Scientist: The target is a head-closure protein, or possibly one domain of it: MKKAKISKEIIVIIKATKKPVTIEAVLWDKSGRSQGAMGNFLPSSNRRLDYSNCGTGDCPELYIVTLEGDMHVSVGDYVIKGVQGEFYPCKPDIFKATYDFKEEE

The starting binder is a nanobody: QVQLQESGGGLVQAGGSLRLSCAASGSISSMDPMGWYRQAPGKQREFVAISLEDFTDYAGSVKGRFTISRDNAKNTVYLQMNSLEPEDTAVYYCNVRDGGTHYWGQGTQVTVSA

Predicted structure:
């Protein structure tokens, strides 16, 4: 009944448990191996590789491109492909705390 | 220690083509990225192209006109440059990255006349 939604509702903290999902991820460490894997994993429309510092430092810098702007991917981060196909970075400690995974051989 | 030697530069009219070569000496793995950068007078060195075993990438300004290729048996990387424009005029440098260390060649001049 629509009238039940007109009354003032008390906004409360909701406790919820996330449904288990399996995701794909690639570690970023700026190595040739990670750059190659990331290039095959993260589509060109969703990434920007910045080579401008190659003459003076460690390169490239990796960004995930979203509608809200670019998100920097730090060395050691995992890039996760979410269940809806969205990409986002995850700090290594958070990744290990959040996901069970087998180390790649 | 890696040493790099570029060759193939020269003078060409706009719309023309050149092929650059870069031979590396020393221990190079197929997983070590090799690439090309360029520097015009008074400008910063800028990225052109990079090749590693399963991945290539290009600067937006050269995409579709330049093609990088690599012969791992010869430790040599190539840059095929088609549809050259005067804005492509620069010294072209070969680069290899071994771990965190970049090695650079001495460069080869490419001049594109209008």
């Amino acid at each position: 009944m629509k009238k039940a939604k007109i009354s003032k509702e008390i906004i409360v903290i909701i406790k919820a448990t996330k449904k288990p999902v399996t995701i794909e991820a690639v570690l970023w460490d700026k190595s040739g191996r990670s750059q190659g894997a990331m290039g095959n994993f993260l589509p060109s429309s969703n990434r920007r590789l910045d080579y401008s510092n190659c003459g003076t430092g460690d390169c490239p810098e990796l960004y995930i491109v979203t509608l809200e702007g670019d998100m920097h991917v730090s060395v050691g981060d995992y890039v996760i492909k979410g269940v809806q196909g969205e990409f986002y970075p995850c700090k290594p400690d958070i990744f290990k705390a959040t996901y069970d995974f087998k180390e790649e051989e | 220690q890696v040493q790099l030697q570029e060759s193939g530069g020269g003078l060409v009219q706009a719309g023309g083509s050149l092929r650059l070569s870069c031979a590396a000496s020393g221990s190079i793995s197929s997983m070590d990225p090799m690439g090309w950068y360029r520097q015009a007078p008074g400008k910063q060195r800028e990225f052109v192209a990079i090749s590693l075993e399963d991945f290539t990438d290009y600067a937006g300004s050269v995409k579709g006109r330049f093609t990088i290729s690599r012969d791992n048996a010869k430790n040599t990387v190539y840059l095929q440059m088609n549809s050259l424009e005067p804005e492509d005029t620069a010294v072209y440098y070969c680069n290899v990255r071994d771990g965190g260390t970049h090695y650079w060649g001495q460069g080869t001049q490419v001049t594109v006349s209008a």

How does it sit?

Colleague: The structures and outcomes here are all computed, not measured. Numbering runs sequentially along each chain, without an antibody scheme.

In the binder's CDR1 loop, Met31 rests on target Arg33 and Pro33 on target Gly32. In CDR2, Leu52 and Phe55 cover a helical stretch of the target, with Phe55 also reaching a strand. Binder Phe47, Ile50 and Asp57 surround target Tyr51. Binder Tyr37 and His102 meet target Cys54, and Arg97 in CDR3 adds polar contacts.

Scientist: The first round makes the mutation E53Q. Binder Glu53, in CDR2, has no lasting contact with the target. Is this likely to hurt?

Colleague: Yes, it is predicted to hurt binding. The variant has no reliably modelled pose, so contacts cannot explain why removing this charge matters. The starting design remains the running best.

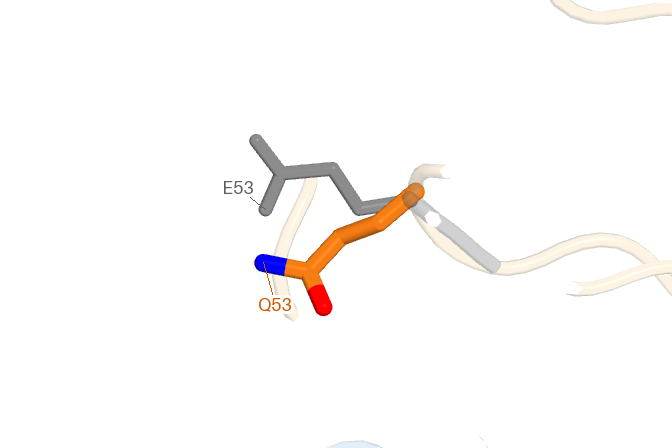
E53Q is overlaid on the earlier pose, old side chain gray and new orange, with no target residue (blue in other close-ups) near enough to draw. Here and below, any dashes link polar atoms that lie close in one sampled model; some don't hold up in repeat predictions, and the text doesn't count them.

Scientist: Next come P33A, L52V and D57E. Binder Pro33 touches target Gly32, Leu52 touches target Gly32 and Gln35, and Asp57 hydrogen-bonds to target Tyr51. True or false: this variant and the running best bind about equally?

Colleague: True, as predicted, so the mutations are not kept. Ala33 loses steady contact, Val52 retains both partners, and Glu57 trades target Tyr51 for a salt bridge with target Arg47. Binder Asp32 picks up target Gly32, while binder Met31 and Phe55 release target Arg33 and Gln35, respectively. Gains and losses may cancel.

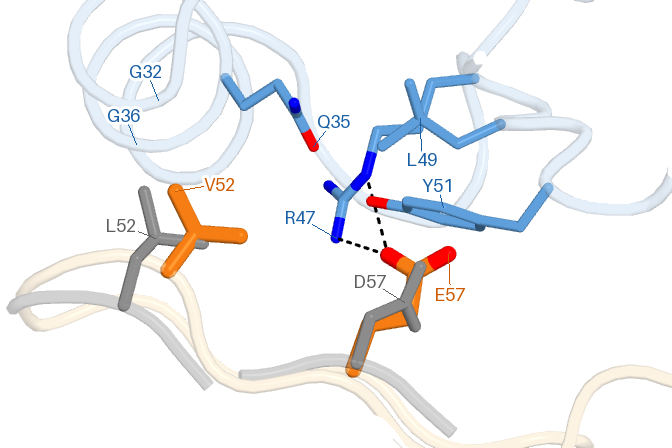
L52V and D57E are shown with target Gly32, Gln35, Arg47 and Tyr51.

Scientist: Take I50R with R97I. Binder Ile50 lies against target Tyr51, while Arg97 hydrogen-bonds to the target backbone at Lys30 and Cys59 and pairs with target Asp58. Enhancing, neutral or detrimental?

Colleague: Strongly detrimental to predicted affinity, with no dependable pose. Putting charge into a hydrophobic contact and removing arginine's polar bonds could each contribute.

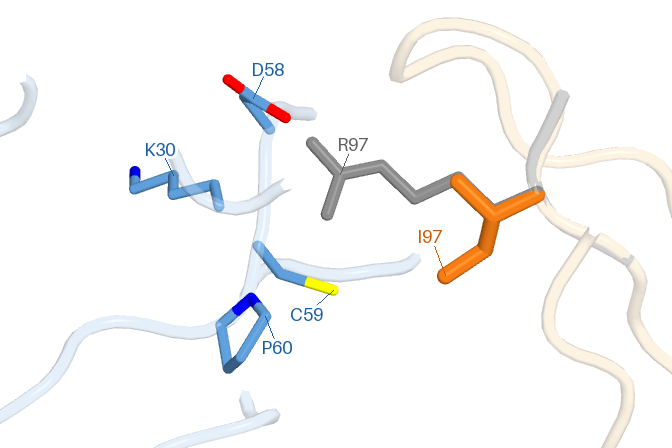
R97I is overlaid on the earlier pose near target Lys30, Asp58 and Cys59.

Scientist: Gain, loss or no change from P33I with F55I? Binder Pro33 meets target Gly32, and Phe55 spans target Gln35, Gly39, Arg47 and Leu49.

Colleague: A predicted loss. The pose is uncertain, but branched isoleucine may cover that patch less well than a flat ring. Neither mutation is isolated here.

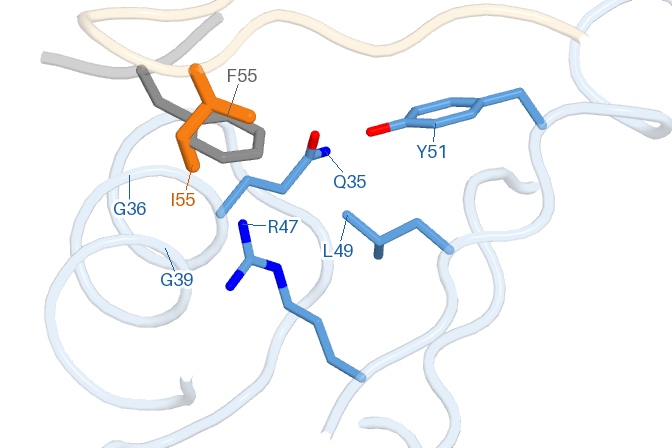
F55I is shown with target Gln35, Gly39, Arg47 and Leu49.

Scientist: F55E, R97Y and H102W replace that same ring, the arginine paired with target Asp58, and the histidine against target Cys54. Are they likely to weaken the interaction?

Colleague: Yes, modelled binding is weaker, and the new contacts are unresolved. Glutamate may suit the surface around target Leu49 poorly, though any of the three could be responsible.

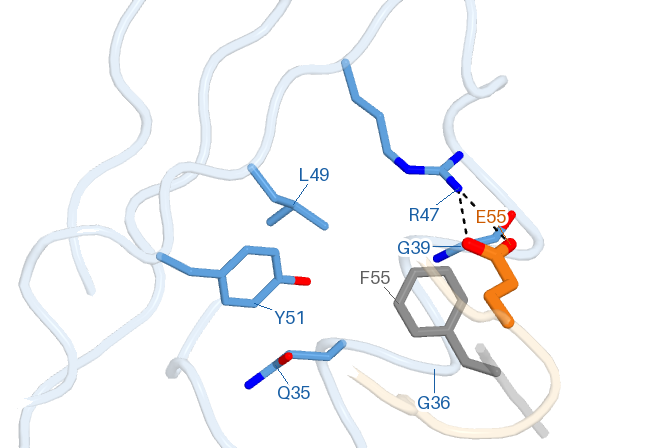
F55E appears beside target Gly39, Arg47 and Leu49.

Scientist: L52Y changes the leucine against target Gly32 and Gln35. I claim binding stays about equal. True or false?

Colleague: False; it is predicted to bind worse. No convincing pose emerges, but tyrosine may be too bulky so close to the target helix.

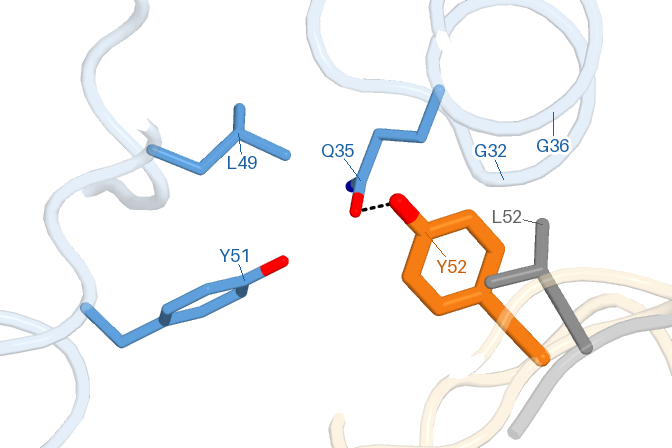
L52Y is shown with target Gly32, Gln35 and Gly36.

Scientist: How would you classify D57V? Binder Asp57 both leans on target Tyr51 and hydrogen-bonds to it.

Colleague: Detrimental to computed affinity. The binder cannot be placed with confidence, but valine's side chain cannot accept a hydrogen bond, which is a plausible cause.

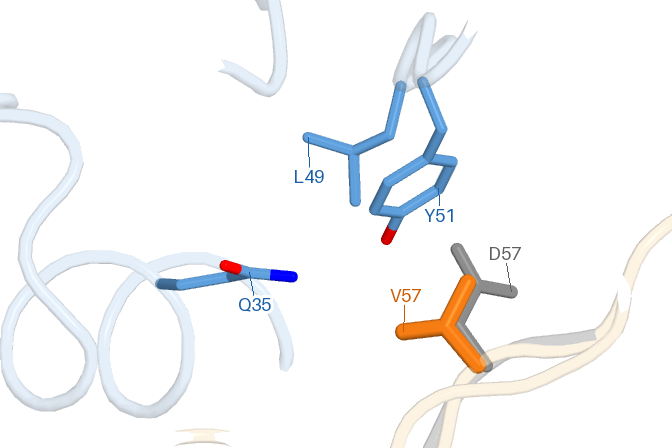
D57V is overlaid on the earlier pose near target Gln35, Leu49 and Tyr51.

Scientist: Now D54E, D57Y and H102S. Binder Asp54 grazes target Asn40, Asp57 bonds to target Tyr51, and His102 touches target Cys54. Gain, loss or no change?

Colleague: An expected loss, without a trustworthy pose. Losing the carboxylate at 57 may matter again, but the accompanying mutations cloud that reading.

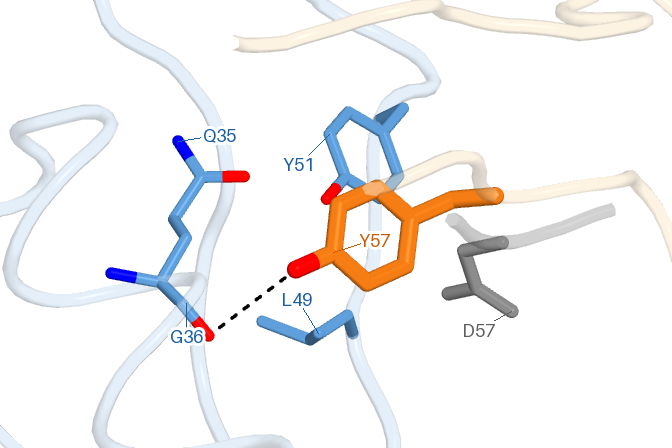
D57Y appears with target Gln35, Leu49 and Tyr51.

Scientist: Would I50D with L52G hurt? Binder Ile50 contacts target Tyr51, and Leu52 contacts target Gly32 and Gln35.

Colleague: Yes, predicted binding falls sharply. The pose is unresolved, but both mutations remove hydrophobic surface, and glycine may also loosen CDR2.

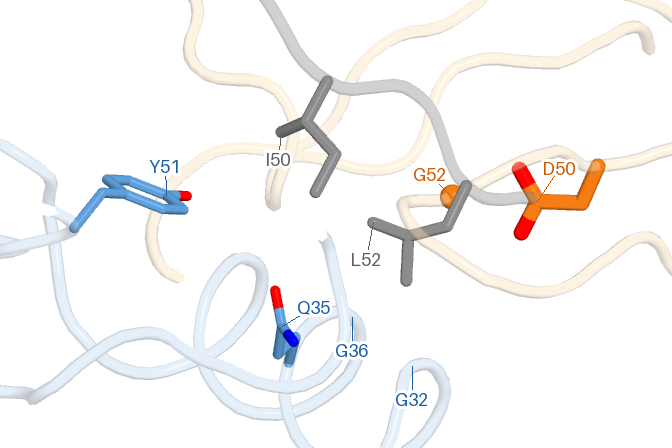
I50D and L52G are shown with target Gly32, Gln35 and Tyr51.

Scientist: D57T puts threonine in place of the aspartate bonded to target Tyr51. About equal to the running best: true or false?

Colleague: False; modelled binding is far worse, with no reliable pose. A neutral hydroxyl on a branched side chain apparently cannot stand in for the carboxylate.

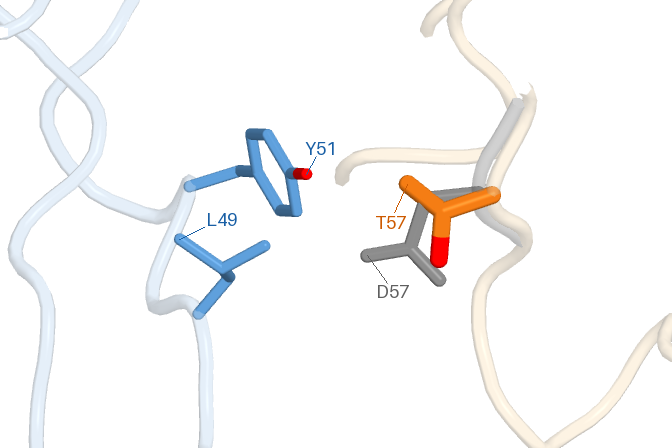
D57T is overlaid on the earlier pose beside target Leu49 and Tyr51.

Scientist: Classify P33W, which replaces the CDR1 proline resting on target Gly32.

Colleague: Enhancing, by prediction, and it becomes the running best. Trp33 reaches target Tyr51, Cys54 and Cys59, so its broad ring probably fills space that proline leaves open. Binder Asp32 and Tyr37 gain hydrogen bonds to the target backbone at Gly32 and Tyr51, respectively, while binder Met31 leaves target Arg33.

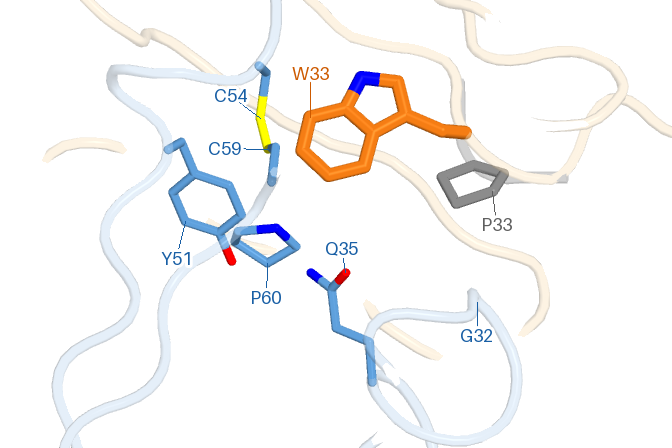
P33W is shown with target Gly32, Tyr51, Cys54 and Cys59.

Scientist: With Trp33 carried forward, is F55I alone a gain, a loss or no change? Binder Phe55 now covers target Gln35, Gly36, Gly39, Arg47 and Leu49.

Colleague: A computed loss. Ile55 holds only target Gln35 and Gly36, although binder His102 gains target Gly57. Isoleucine seems too short to bridge helix and strand.

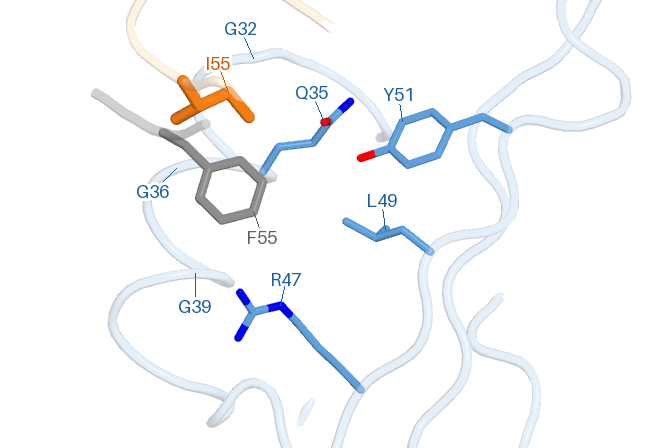
F55I appears with target Gln35, Gly36, Gly39, Arg47 and Leu49.

Scientist: Is D32S with F55L likely to do harm? Binder Asp32 bonds to the backbone of target Gly32, and Phe55 makes that bridge.

Colleague: Yes, considerable harm to predicted binding, and the pose is uncertain. Serine may miss the bond, and leucine lacks the ring's flat face.

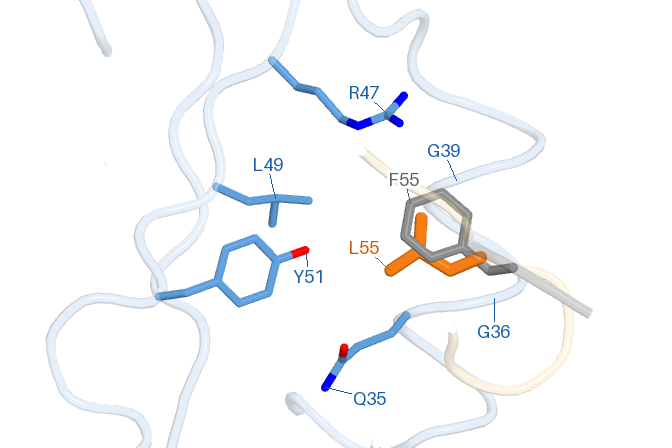
F55L is shown with target Gly36, Gly39, Arg47 and Leu49.

Scientist: D32N and F55Y alter those same two contacts. True or false: binding is about unchanged?

Colleague: False; it is expected to be far weaker. Without a dependable pose, I cannot separate the lost charge at 32 from the added hydroxyl at 55, which might be awkward to bury.

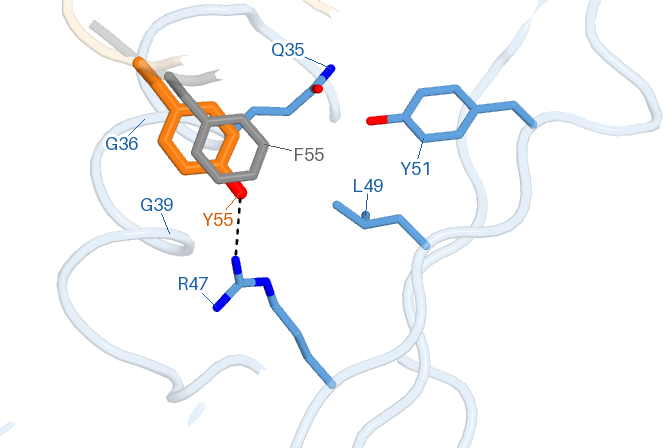
F55Y appears beside target Gly36, Gly39, Arg47 and Leu49.

Scientist: D57L replaces the aspartate that still bonds to target Tyr51. Enhancing, neutral or detrimental?

Colleague: Severely detrimental in the prediction, with unresolved contacts. Leucine roughly shares aspartate's shape, which suggests that the acidic group is what counts.

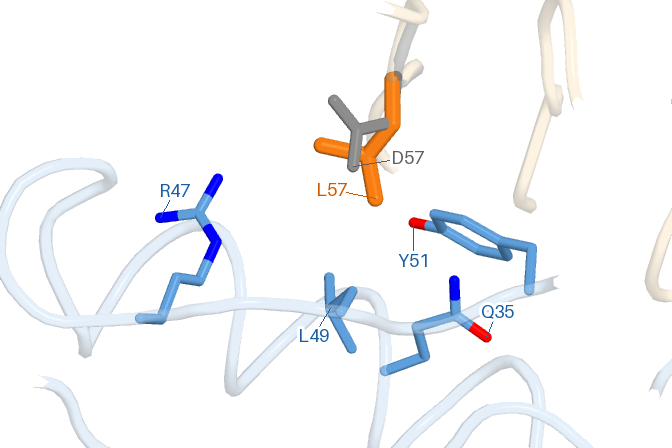
D57L is overlaid on the earlier pose near target Arg47, Leu49 and Tyr51.

Scientist: Consider W33M, D57V and H102L. Binder Trp33 touches target Tyr51, Cys54 and Cys59, Asp57 bonds to target Tyr51, and His102 now bonds to the backbone of target Cys54. Gain, loss or no change?

Colleague: A large predicted loss, with no credible pose. Valine at 57 is already unfavorable alone in the starting design, and giving up the indole ring and histidine's bond may add to that.

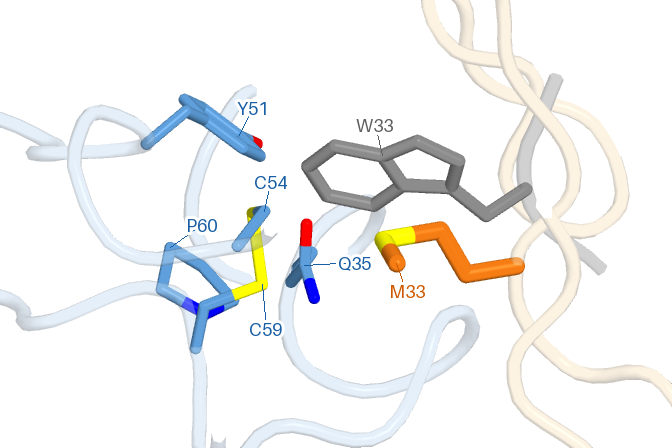
W33M is shown with target Tyr51, Cys54 and Cys59.

Scientist: Would L52P with E53Q hurt? Binder Leu52 lies against target Gly32 and Gln35, while Glu53 has no stable partner on the target.

Colleague: No, the pair is predicted to help, and both join the running best. Pro52 keeps leucine's partners, Gln53 meets target Gly32 and Arg33, and the backbone of binder Asp54 hydrogen-bonds to target Asn40. Binder Asp32 releases target Gly32, and Trp33 leaves target Tyr51.

Proline may shape CDR2 so that glutamine can reach the helix. Since E53Q alone is unfavorable in the starting design, its value may depend on its neighbors.

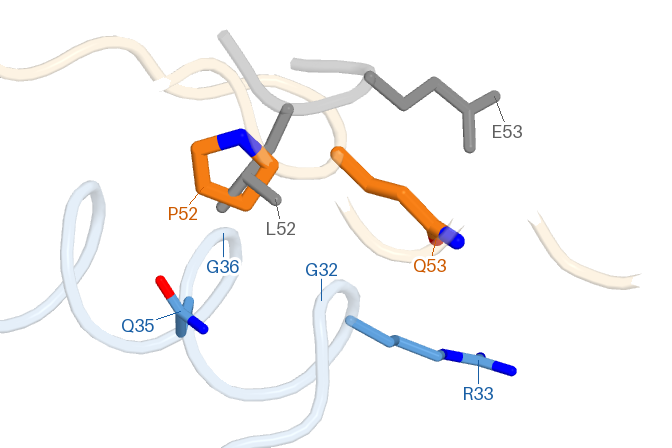
L52P and E53Q are shown with target Gly32, Arg33 and Gln35.

Scientist: M34A shortens a CDR1 methionine with no persistent target contact. True or false: the variant binds about as well as the running best?

Colleague: False; computed binding is worse, so it is set aside. Ala34 makes no steady contact either, and binder Asp32 regains its bond to target Gly32. The contacts do not explain the loss.

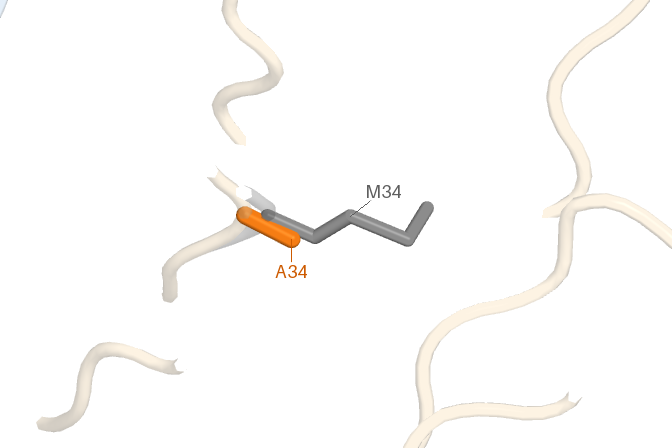
M34A is shown with no target residue near enough to draw.

Scientist: Classify M34A, F55W and R97Y together. Binder Met34 is off the interface, Phe55 covers target Gly36, Gly39, Arg47 and Leu49, and Arg97 now only brushes target Lys30 and Cys59.

Colleague: Enhancing for predicted affinity, so all three are kept. Trp55 covers the same residues, while Ala34 and Tyr97 have no steady target partners. Binder Asp32 recovers its bond to target Gly32, and Trp33 gains target Ser31. The larger ring at 55 may fit the patch more fully, but no variant isolates it, and M34A is unfavorable alone.

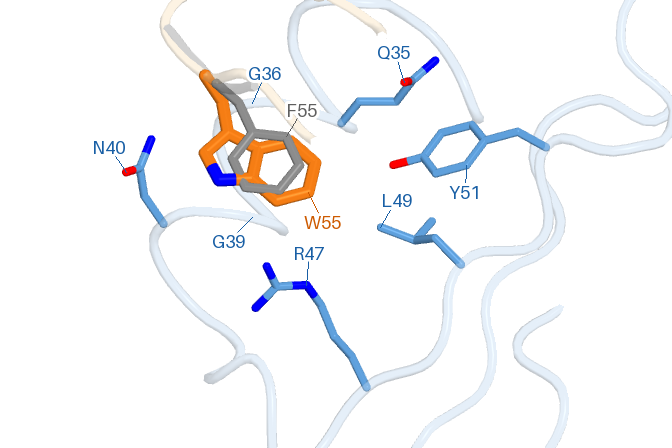
F55W appears with target Gly36, Gly39, Arg47 and Leu49.

Scientist: Which design is best overall?

Colleague: That one, which is predicted to bind far better than the start and has a confidently modelled interface. It carries P33W, M34A, L52P, E53Q, F55W and R97Y: QVQLQESGGGLVQAGGSLRLSCAASGSISSMDWAGWYRQAPGKQREFVAISPQDWTDYAGSVKGRFTISRDNAKNTVYLQMNSLEPEDTAVYYCNVYDGGTHYWGQGTQVTVSA

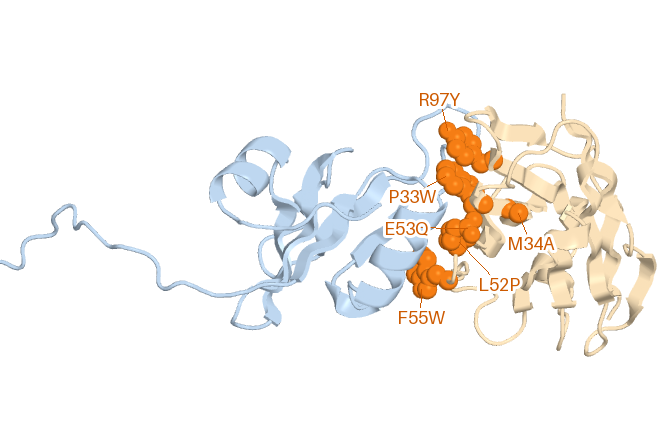
The final complex shows the target in pale blue and the binder in pale orange, with side chains that differ from the start as orange spheres.

Scientist: What does this target want from a binder?

Colleague: The predictions favor broad aromatic side chains at binder positions 33 and 55. Trp33 ends up against target Ser31, Gln35 and Cys59. Tryptophan or phenylalanine at 55 stretches from the target's helical glycines, which leave room for a flat ring, to its Arg47 and Leu49.

They also favor an acid at 57, with aspartate bonding to target Tyr51 while binder Phe47 and Ile50 supply hydrophobic packing. Compact Pro52 paired with Gln53 suits the target helix, where binder Asp32 bonds to the backbone. Binder Tyr37, His102 and Trp104 hold the target loop around Cys54 and Gly55, and Arg97 appears dispensable in this setting.

The predictions argue against valine, threonine or leucine at 57, tyrosine at 52 and isoleucine at 55. Charge at 50, glycine at 52, and leucine, glutamate or tyrosine at 55 also look worth avoiding, though that evidence comes only from combined mutations.